Client: How does a binder hold a surface where acidic side chains lie among exposed hydrophobic ones and open loop backbone? My target is ubiquitin carboxyl-terminal hydrolase 3 from Arabidopsis thaliana, and I have an 81-residue minibinder.

Target: MATASESSSSKRWLPLESNPDVMNQYLWGLGLAPDEAECNDVYGLDDELLEMVPKPVLAVLFLYPITKKSEEERIEQDKEIKEKVHSDKVYFMKQTVGNACGTIGLLHAIGNITSEIKLSDGSFLDRFFKSTANMTPMERAKFLENDSQIEDAHSVAVIAGDTPASEDADTHFICLACVEGELYELDGRKAGPISHGASSPATLLKDATKVIKKMIEKNPGSLNFNLIAISKRT

Starting binder: MLSRRERRKEKRRRKAARALRIVEGKVRRVAAEEGASEEELQYWLRVVREQYLFHVRRDPLFYASSNEALRALLRELRAAR

Consultant: Every structure and binding verdict here is computed, not measured. The binder's first helix pairs K9, R12 and K26 with target D162, D41 and D46, while A16, A19 and I22 cover a patch formed by target Y43, L49 and M52. Binder Y63, in the loop before the third helix, meets target L223. Each mutant is compared with the incumbent, the best design so far.

Client: Is predicted binding impaired by R18E?

Consultant: No, it's preserved. Either side chain at this first-helix position rests against target M52, suggesting that charge matters little there. The binder settles somewhat differently, but the start remains the incumbent.

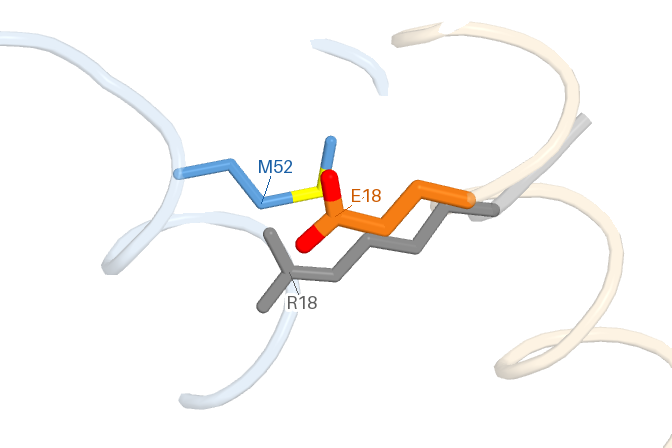
R18E beside target M52, with the old side chain gray, the new one orange and target residues blue. In every panel, a dashed line is a polar contact in that particular model; a bond that most other predictions lack is treated as absent in the text.

Client: Would R18E/K26M/P60R be a gain or a loss for binding?

Consultant: A predicted gain, and all three swaps carry forward. In the first helix, M26 gives up lysine's salt bridge to target D46 but stays against it, and E18 still meets target M52. Loop residue 60 loses a faint touch on target N226 and finds no regular partner. R18E was neutral alone, and the contacts don't reveal what drives the gain.

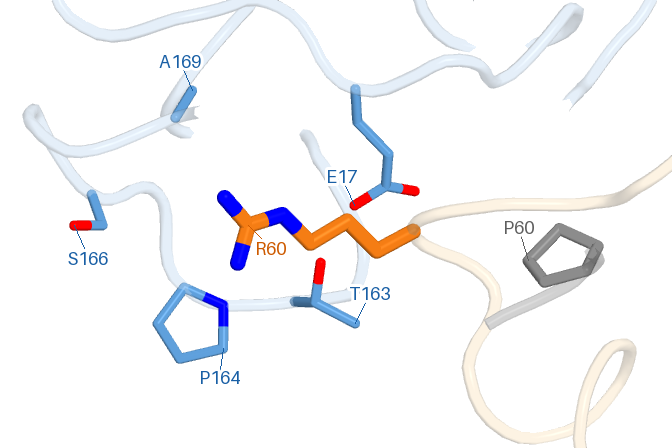
P60R near target E17, T163 and P164, with the old binder laid onto the new pose.

Client: Would you expect R60L to help this binder engage the target?

Consultant: No, modelled engagement seems unaffected. Leucine reaches target E17 and T163 as the binder repositions, but first-helix contacts with target S18, D21 and A160 disappear. These changes may cancel out, and R60 stays.

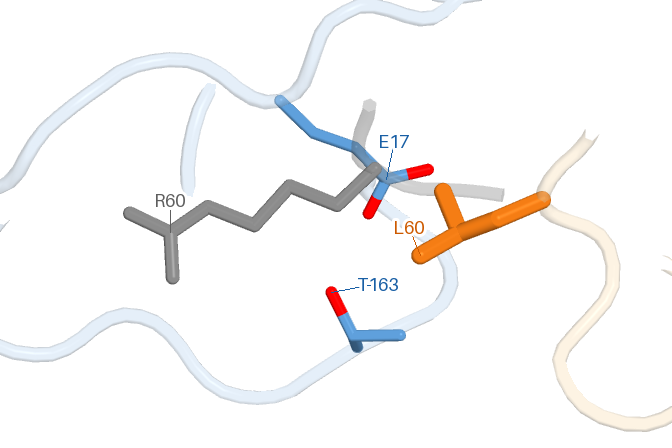
R60L with target E17 and T163, the old binder superimposed on the new pose.

Client: Weaker or stronger: the binder with Y63M?

Consultant: Neither, by prediction. The incumbent's loop tyrosine lies against target F225, and methionine touches both that residue and target L223. A flexible hydrophobic chain apparently substitutes for the ring without advantage, so Y63 remains.

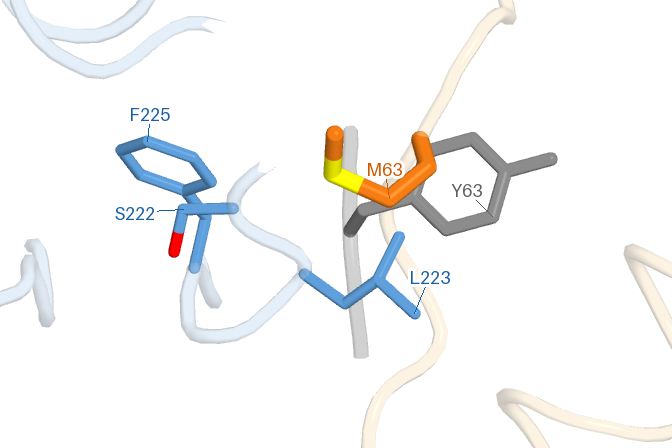
Y63M near target S222, L223 and F225, with the old binder laid onto the new pose.

Client: Does E18A compromise recognition of the target?

Consultant: No, computed recognition is unaffected. Alanine only grazes target M52, where glutamate made fuller contact, so binder position 18 probably contributes little. The incumbent keeps E18.

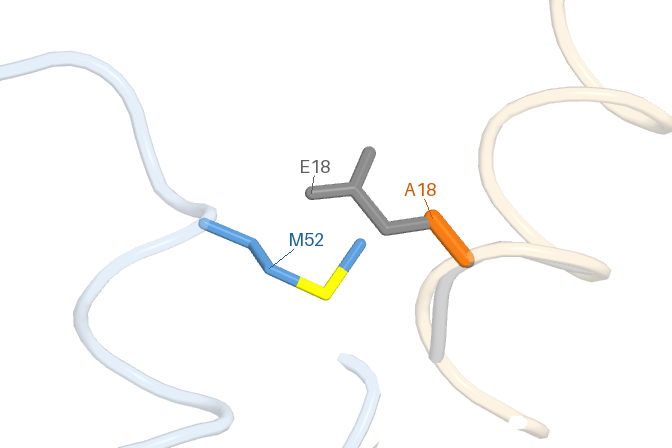
E18A beside target M52.

Client: Is it true that D59N would leave binding unaffected?

Consultant: No, predicted binding would rise sharply, and this mutant becomes the incumbent. The loop aspartate sat near target D162, negative against negative. Asparagine nestles against target E17, S18 and N19 and hydrogen-bonds to E17, while its backbone bonds to target N226. Binder L61 also gains contact with target G44 and L45. The likely explanation is that a similarly sized amide removes repulsion and supplies a hydrogen-bond donor.

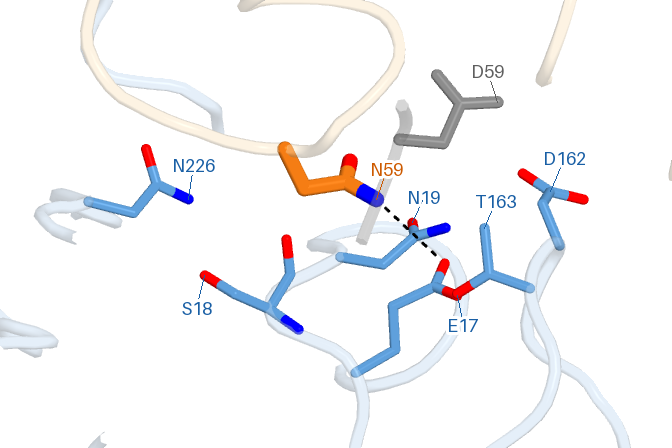
D59N among target E17, S18, N19, D162 and N226.

Client: Is binding impaired by S65V?

Consultant: No, it's slightly enhanced in the prediction, and V65 is kept. The loop serine touched target G44 and hydrogen-bonded to the backbone of target L45. Valine lies against both and makes a backbone-to-backbone bond with target D46. Extra nonpolar contact plausibly outweighs the lost hydroxyl.

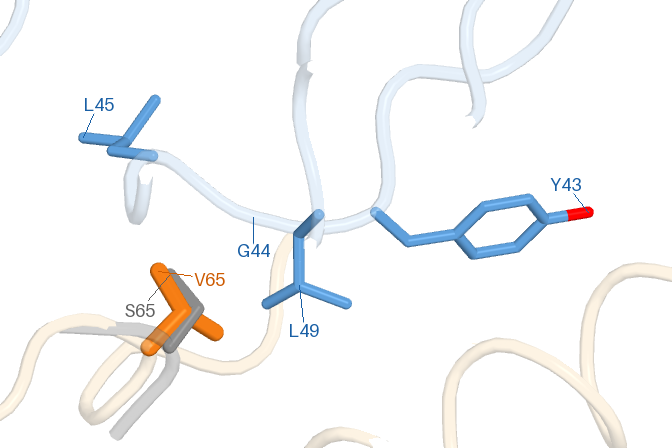
S65V near target Y43, G44, L45 and L49.

Client: Would I22V be a gain or a loss for binding?

Consultant: Neither one, as modelled. The shorter first-helix side chain keeps target E48 and L49 but no longer reaches target M52, a contact that seems dispensable. I22 stays.

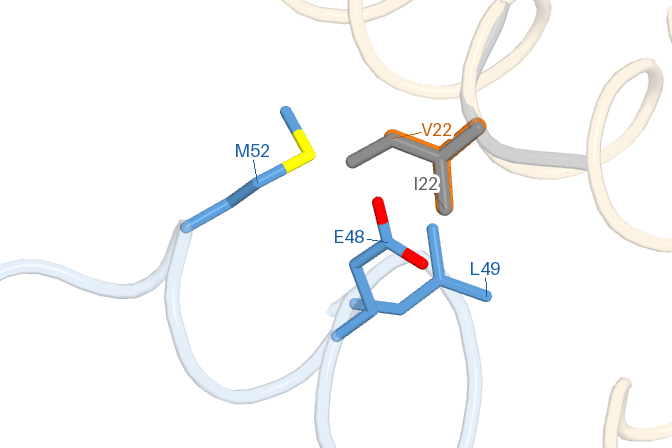
I22V facing target E48, L49 and M52.

Client: Would you expect R60L to help the present incumbent?

Consultant: No, it is predicted to hinder engagement severely, so R60 remains. Arginine now rests against target L63 and N224 and hydrogen-bonds to the latter. Leucine meets target N226 instead, and the salt bridge from binder K9 to target D162 is among the losses elsewhere. The same swap was neutral earlier, so its effect seems to depend on the surrounding sequence.

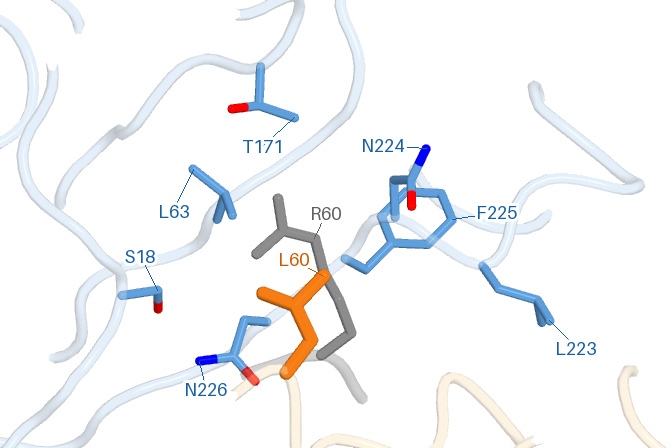
R60L near target L63, N224 and N226.

Client: Weaker or stronger: the binder with A16W?

Consultant: Slightly weaker, by prediction, and A16 stays. This first-helix alanine sits against target Y43. Tryptophan keeps that contact and adds a hydrogen bond to target D41, but binder L61 loses its hold on target Y43. The bulky ring may disturb how helix and loop share that tyrosine.

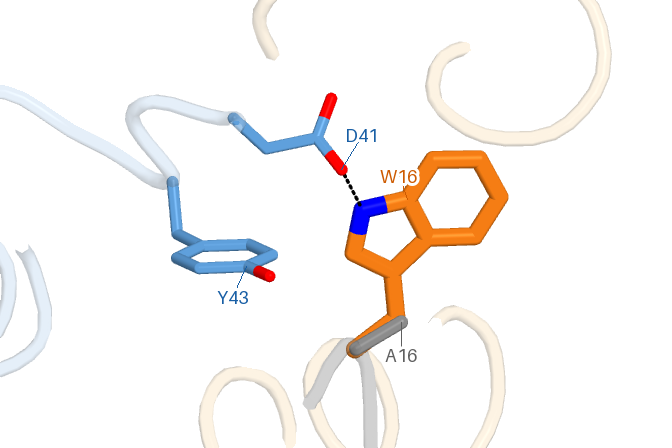
A16W beside target D41 and Y43.

Client: Does R12L/I22R/Y63W compromise recognition?

Consultant: Yes, modelled recognition is badly compromised, and the incumbent stands. L12 cannot make arginine's salt bridge to target D41. R22 finds a bridge to target E51, but brings charge against target L49 and M52, where isoleucine sat. W63 keeps target L223 and adds a backbone bond to target F225, and the binder moves. The lost bridge and the charge on a nonpolar patch are both suspects, though neither is isolated.

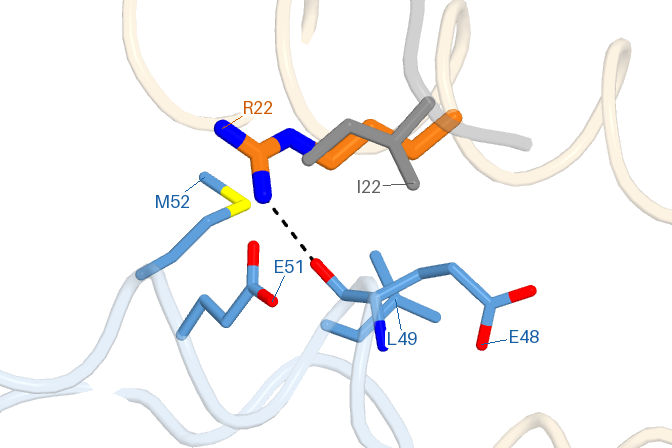
I22R among target E48, L49, E51 and M52.

Client: Is it true that R60H/L61K/N67K would leave binding unaffected?

Consultant: No, computed binding would drop steeply, so none is kept. Binder residue 60 leaves target L63 and N224 for E17 and T163. K61 touches target N226 but lacks leucine's contacts with target Y43 and L45 and its backbone bonds to F225 and N226. In the third helix, K67 gains a backbone bond to target D46. The binder sits differently, perhaps because the loop loses its anchorage, but no single swap can be blamed.

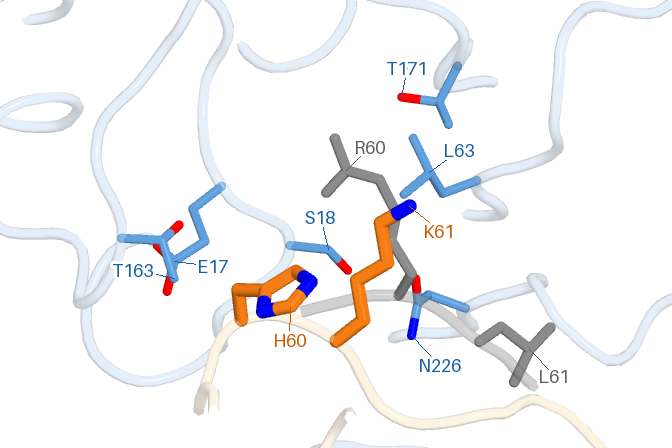
L61K and R60H near target E17, L63, T163 and N226, with the old binder laid onto the new pose.

Client: Is binding impaired by V23I/F54Y/N67Y?

Consultant: Not at all; it's predicted to be enhanced, and this mutant takes over. First-helix I23 meets target L49 as valine did, with a larger nonpolar side chain. Second-helix residue 54 has no consistent target partner before or after. Y67 bonds through its backbone to target D46, which asparagine only brushed, while binder V65 loses its bond there. Fuller packing may help, but the credit belongs to the set.

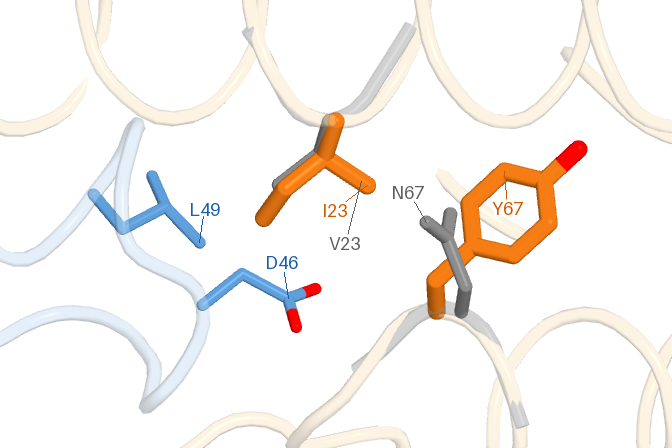
V23I and N67Y with target D46 and L49.

Client: On this incumbent, would R60L be a gain or a loss?

Consultant: Neither one, in the prediction, and R60 is retained. Leucine loses target L63 and the hydrogen bond to target N224, yet stays against N224. Arginine's contacts are the same as when this swap was so costly, so they alone can't explain the difference. The rest of the interface may absorb the change better here.

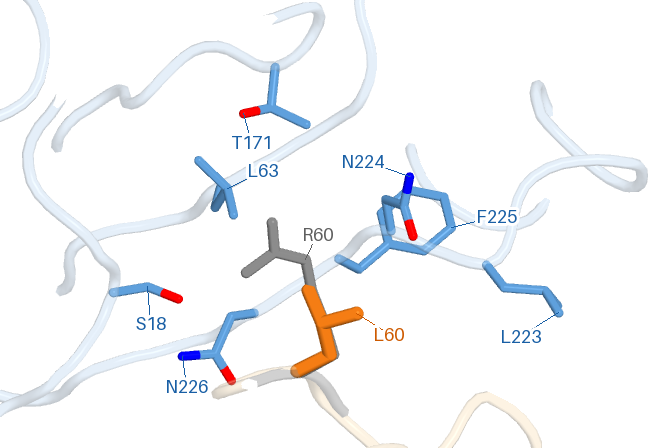
R60L near target L63, N224 and F225.

Client: Would you expect Y52H/V65S/Y67R to help engagement?

Consultant: No, it is expected to hinder it slightly, leaving the incumbent in place. Second-helix residue 52 still skims target Y43, and residue 67 keeps its backbone bond to target D46. S65 bonds to the backbone of target Y43 but gives up valine's contacts with target L45 and I216. That fits valine's earlier small advantage, though the other swaps may contribute.

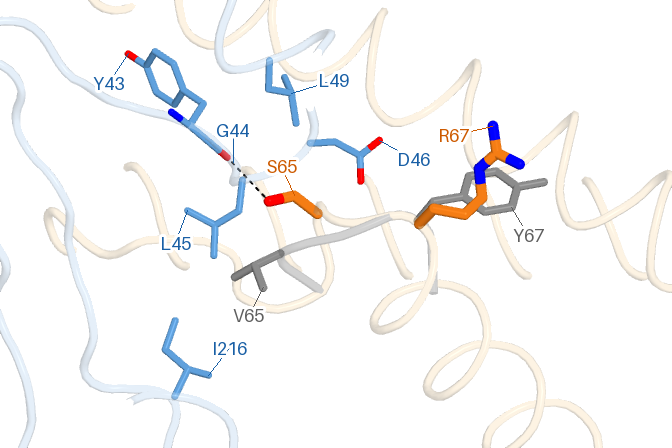
V65S and Y67R near target Y43, L45, D46 and I216.

Client: Weaker or stronger: the binder with Y52L?

Consultant: Much weaker, as computed, so Y52 stays. Tyrosine only brushes target Y43 and leucine makes no lasting contact, which hardly explains so large a fall. The binder reseats itself, with K9 losing target D162 and R12 losing target N19 and P20. Perhaps a ring here supports the arrangement of the helices, which would fit the much smaller loss in the histidine-bearing mutant.

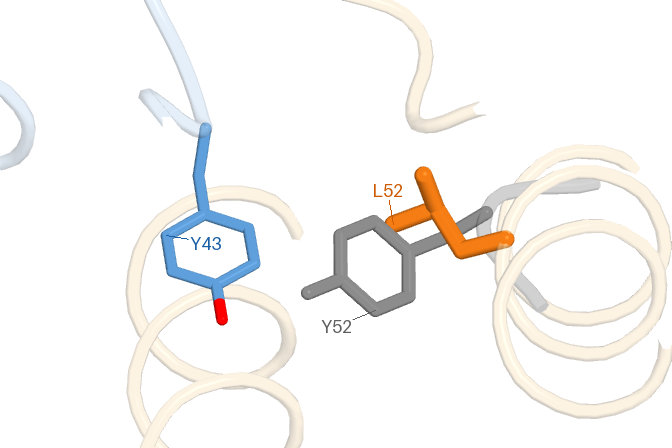
Y52L beside target Y43.

Client: Does K15Y/N59Q/Y63F compromise recognition?

Consultant: Yes, predicted recognition suffers greatly, and the incumbent holds. First-helix Y15 keeps lysine's partners, target Y43 and M52, and adds target N40, D41 and P54. F63 still meets target L223. Q59 bonds to target N19 and D162 in place of E17 and N226, and binder K9 loses its salt bridge. The longer amide may misplace the loop, or the new ring may displace the helix; this mutant can't separate them.

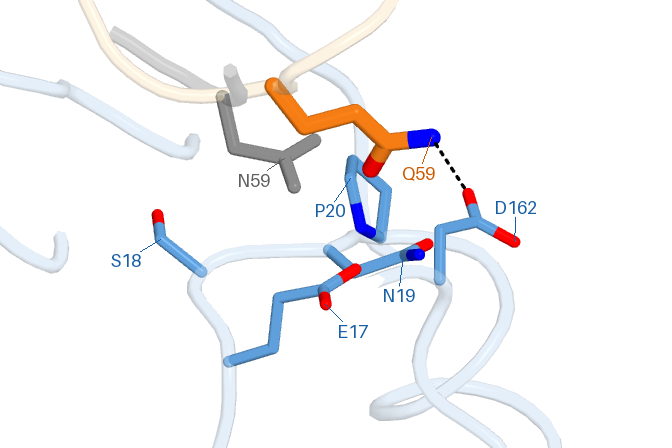
N59Q among target E17, S18, N19 and D162.

Client: Is it true that Y67R would leave binding unaffected?

Consultant: Yes, essentially unaffected in the prediction, so Y67 remains. Arginine only grazes target D46, losing tyrosine's backbone bond, while binder V65 regains its own bond to that residue. The side chain at 67 seems to matter little.

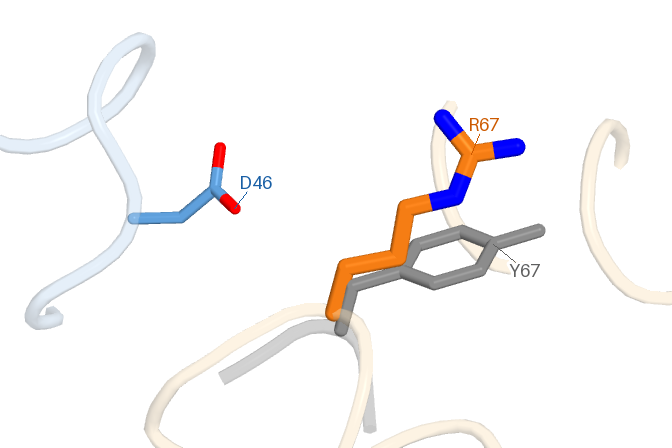
Y67R beside target D46.

Client: Which design comes out best overall?

Consultant: The one carrying R18E/V23I/K26M/F54Y/D59N/P60R/S65V/N67Y. It is predicted to bind far better than the start, with a confidently modelled interface.

Final binder: MLSRRERRKEKRRRKAAEALRIIEGMVRRVAAEEGASEEELQYWLRVVREQYLYHVRRNRLFYAVSYEALRALLRELRAAR

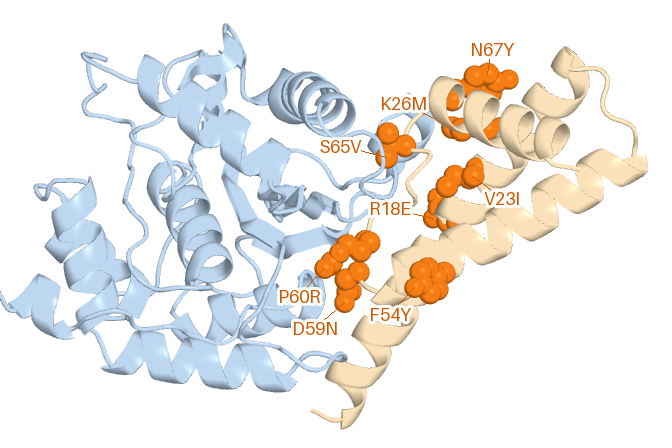
The whole final complex, with the target pale blue, the binder pale orange and side chains that differ from the start as orange spheres.

Client: So what does this target want from a binder?

Consultant: The predictions favor a helix and a loop working together. On the helix, basic K9, R12 and R29 pair with target D162, D41 and E48. Small A16 and A19, with hydrophobic residues at 22, 23 and 26, cover the target's Y43, L49 and M52 patch.

In the loop, the clearest preference is asparagine at 59, beside target E17. Leucine at 61 lies against target Y43 and bonds through its backbone to target F225 and N226, while valine at 65 offers a small advantage at target L45. Arginine is the safer choice at 60, as is tyrosine at second-helix position 52, despite its faint contact. Binder positions 18, 63 and 67 tolerate the single swaps tried.

The predictions argue against aspartate at binder position 59, leucine at 52 and, mildly, great bulk at 16. Less certainly, since these came in combinations, they discourage losing R12, putting charge at 22 or 61, and lengthening the amide at 59.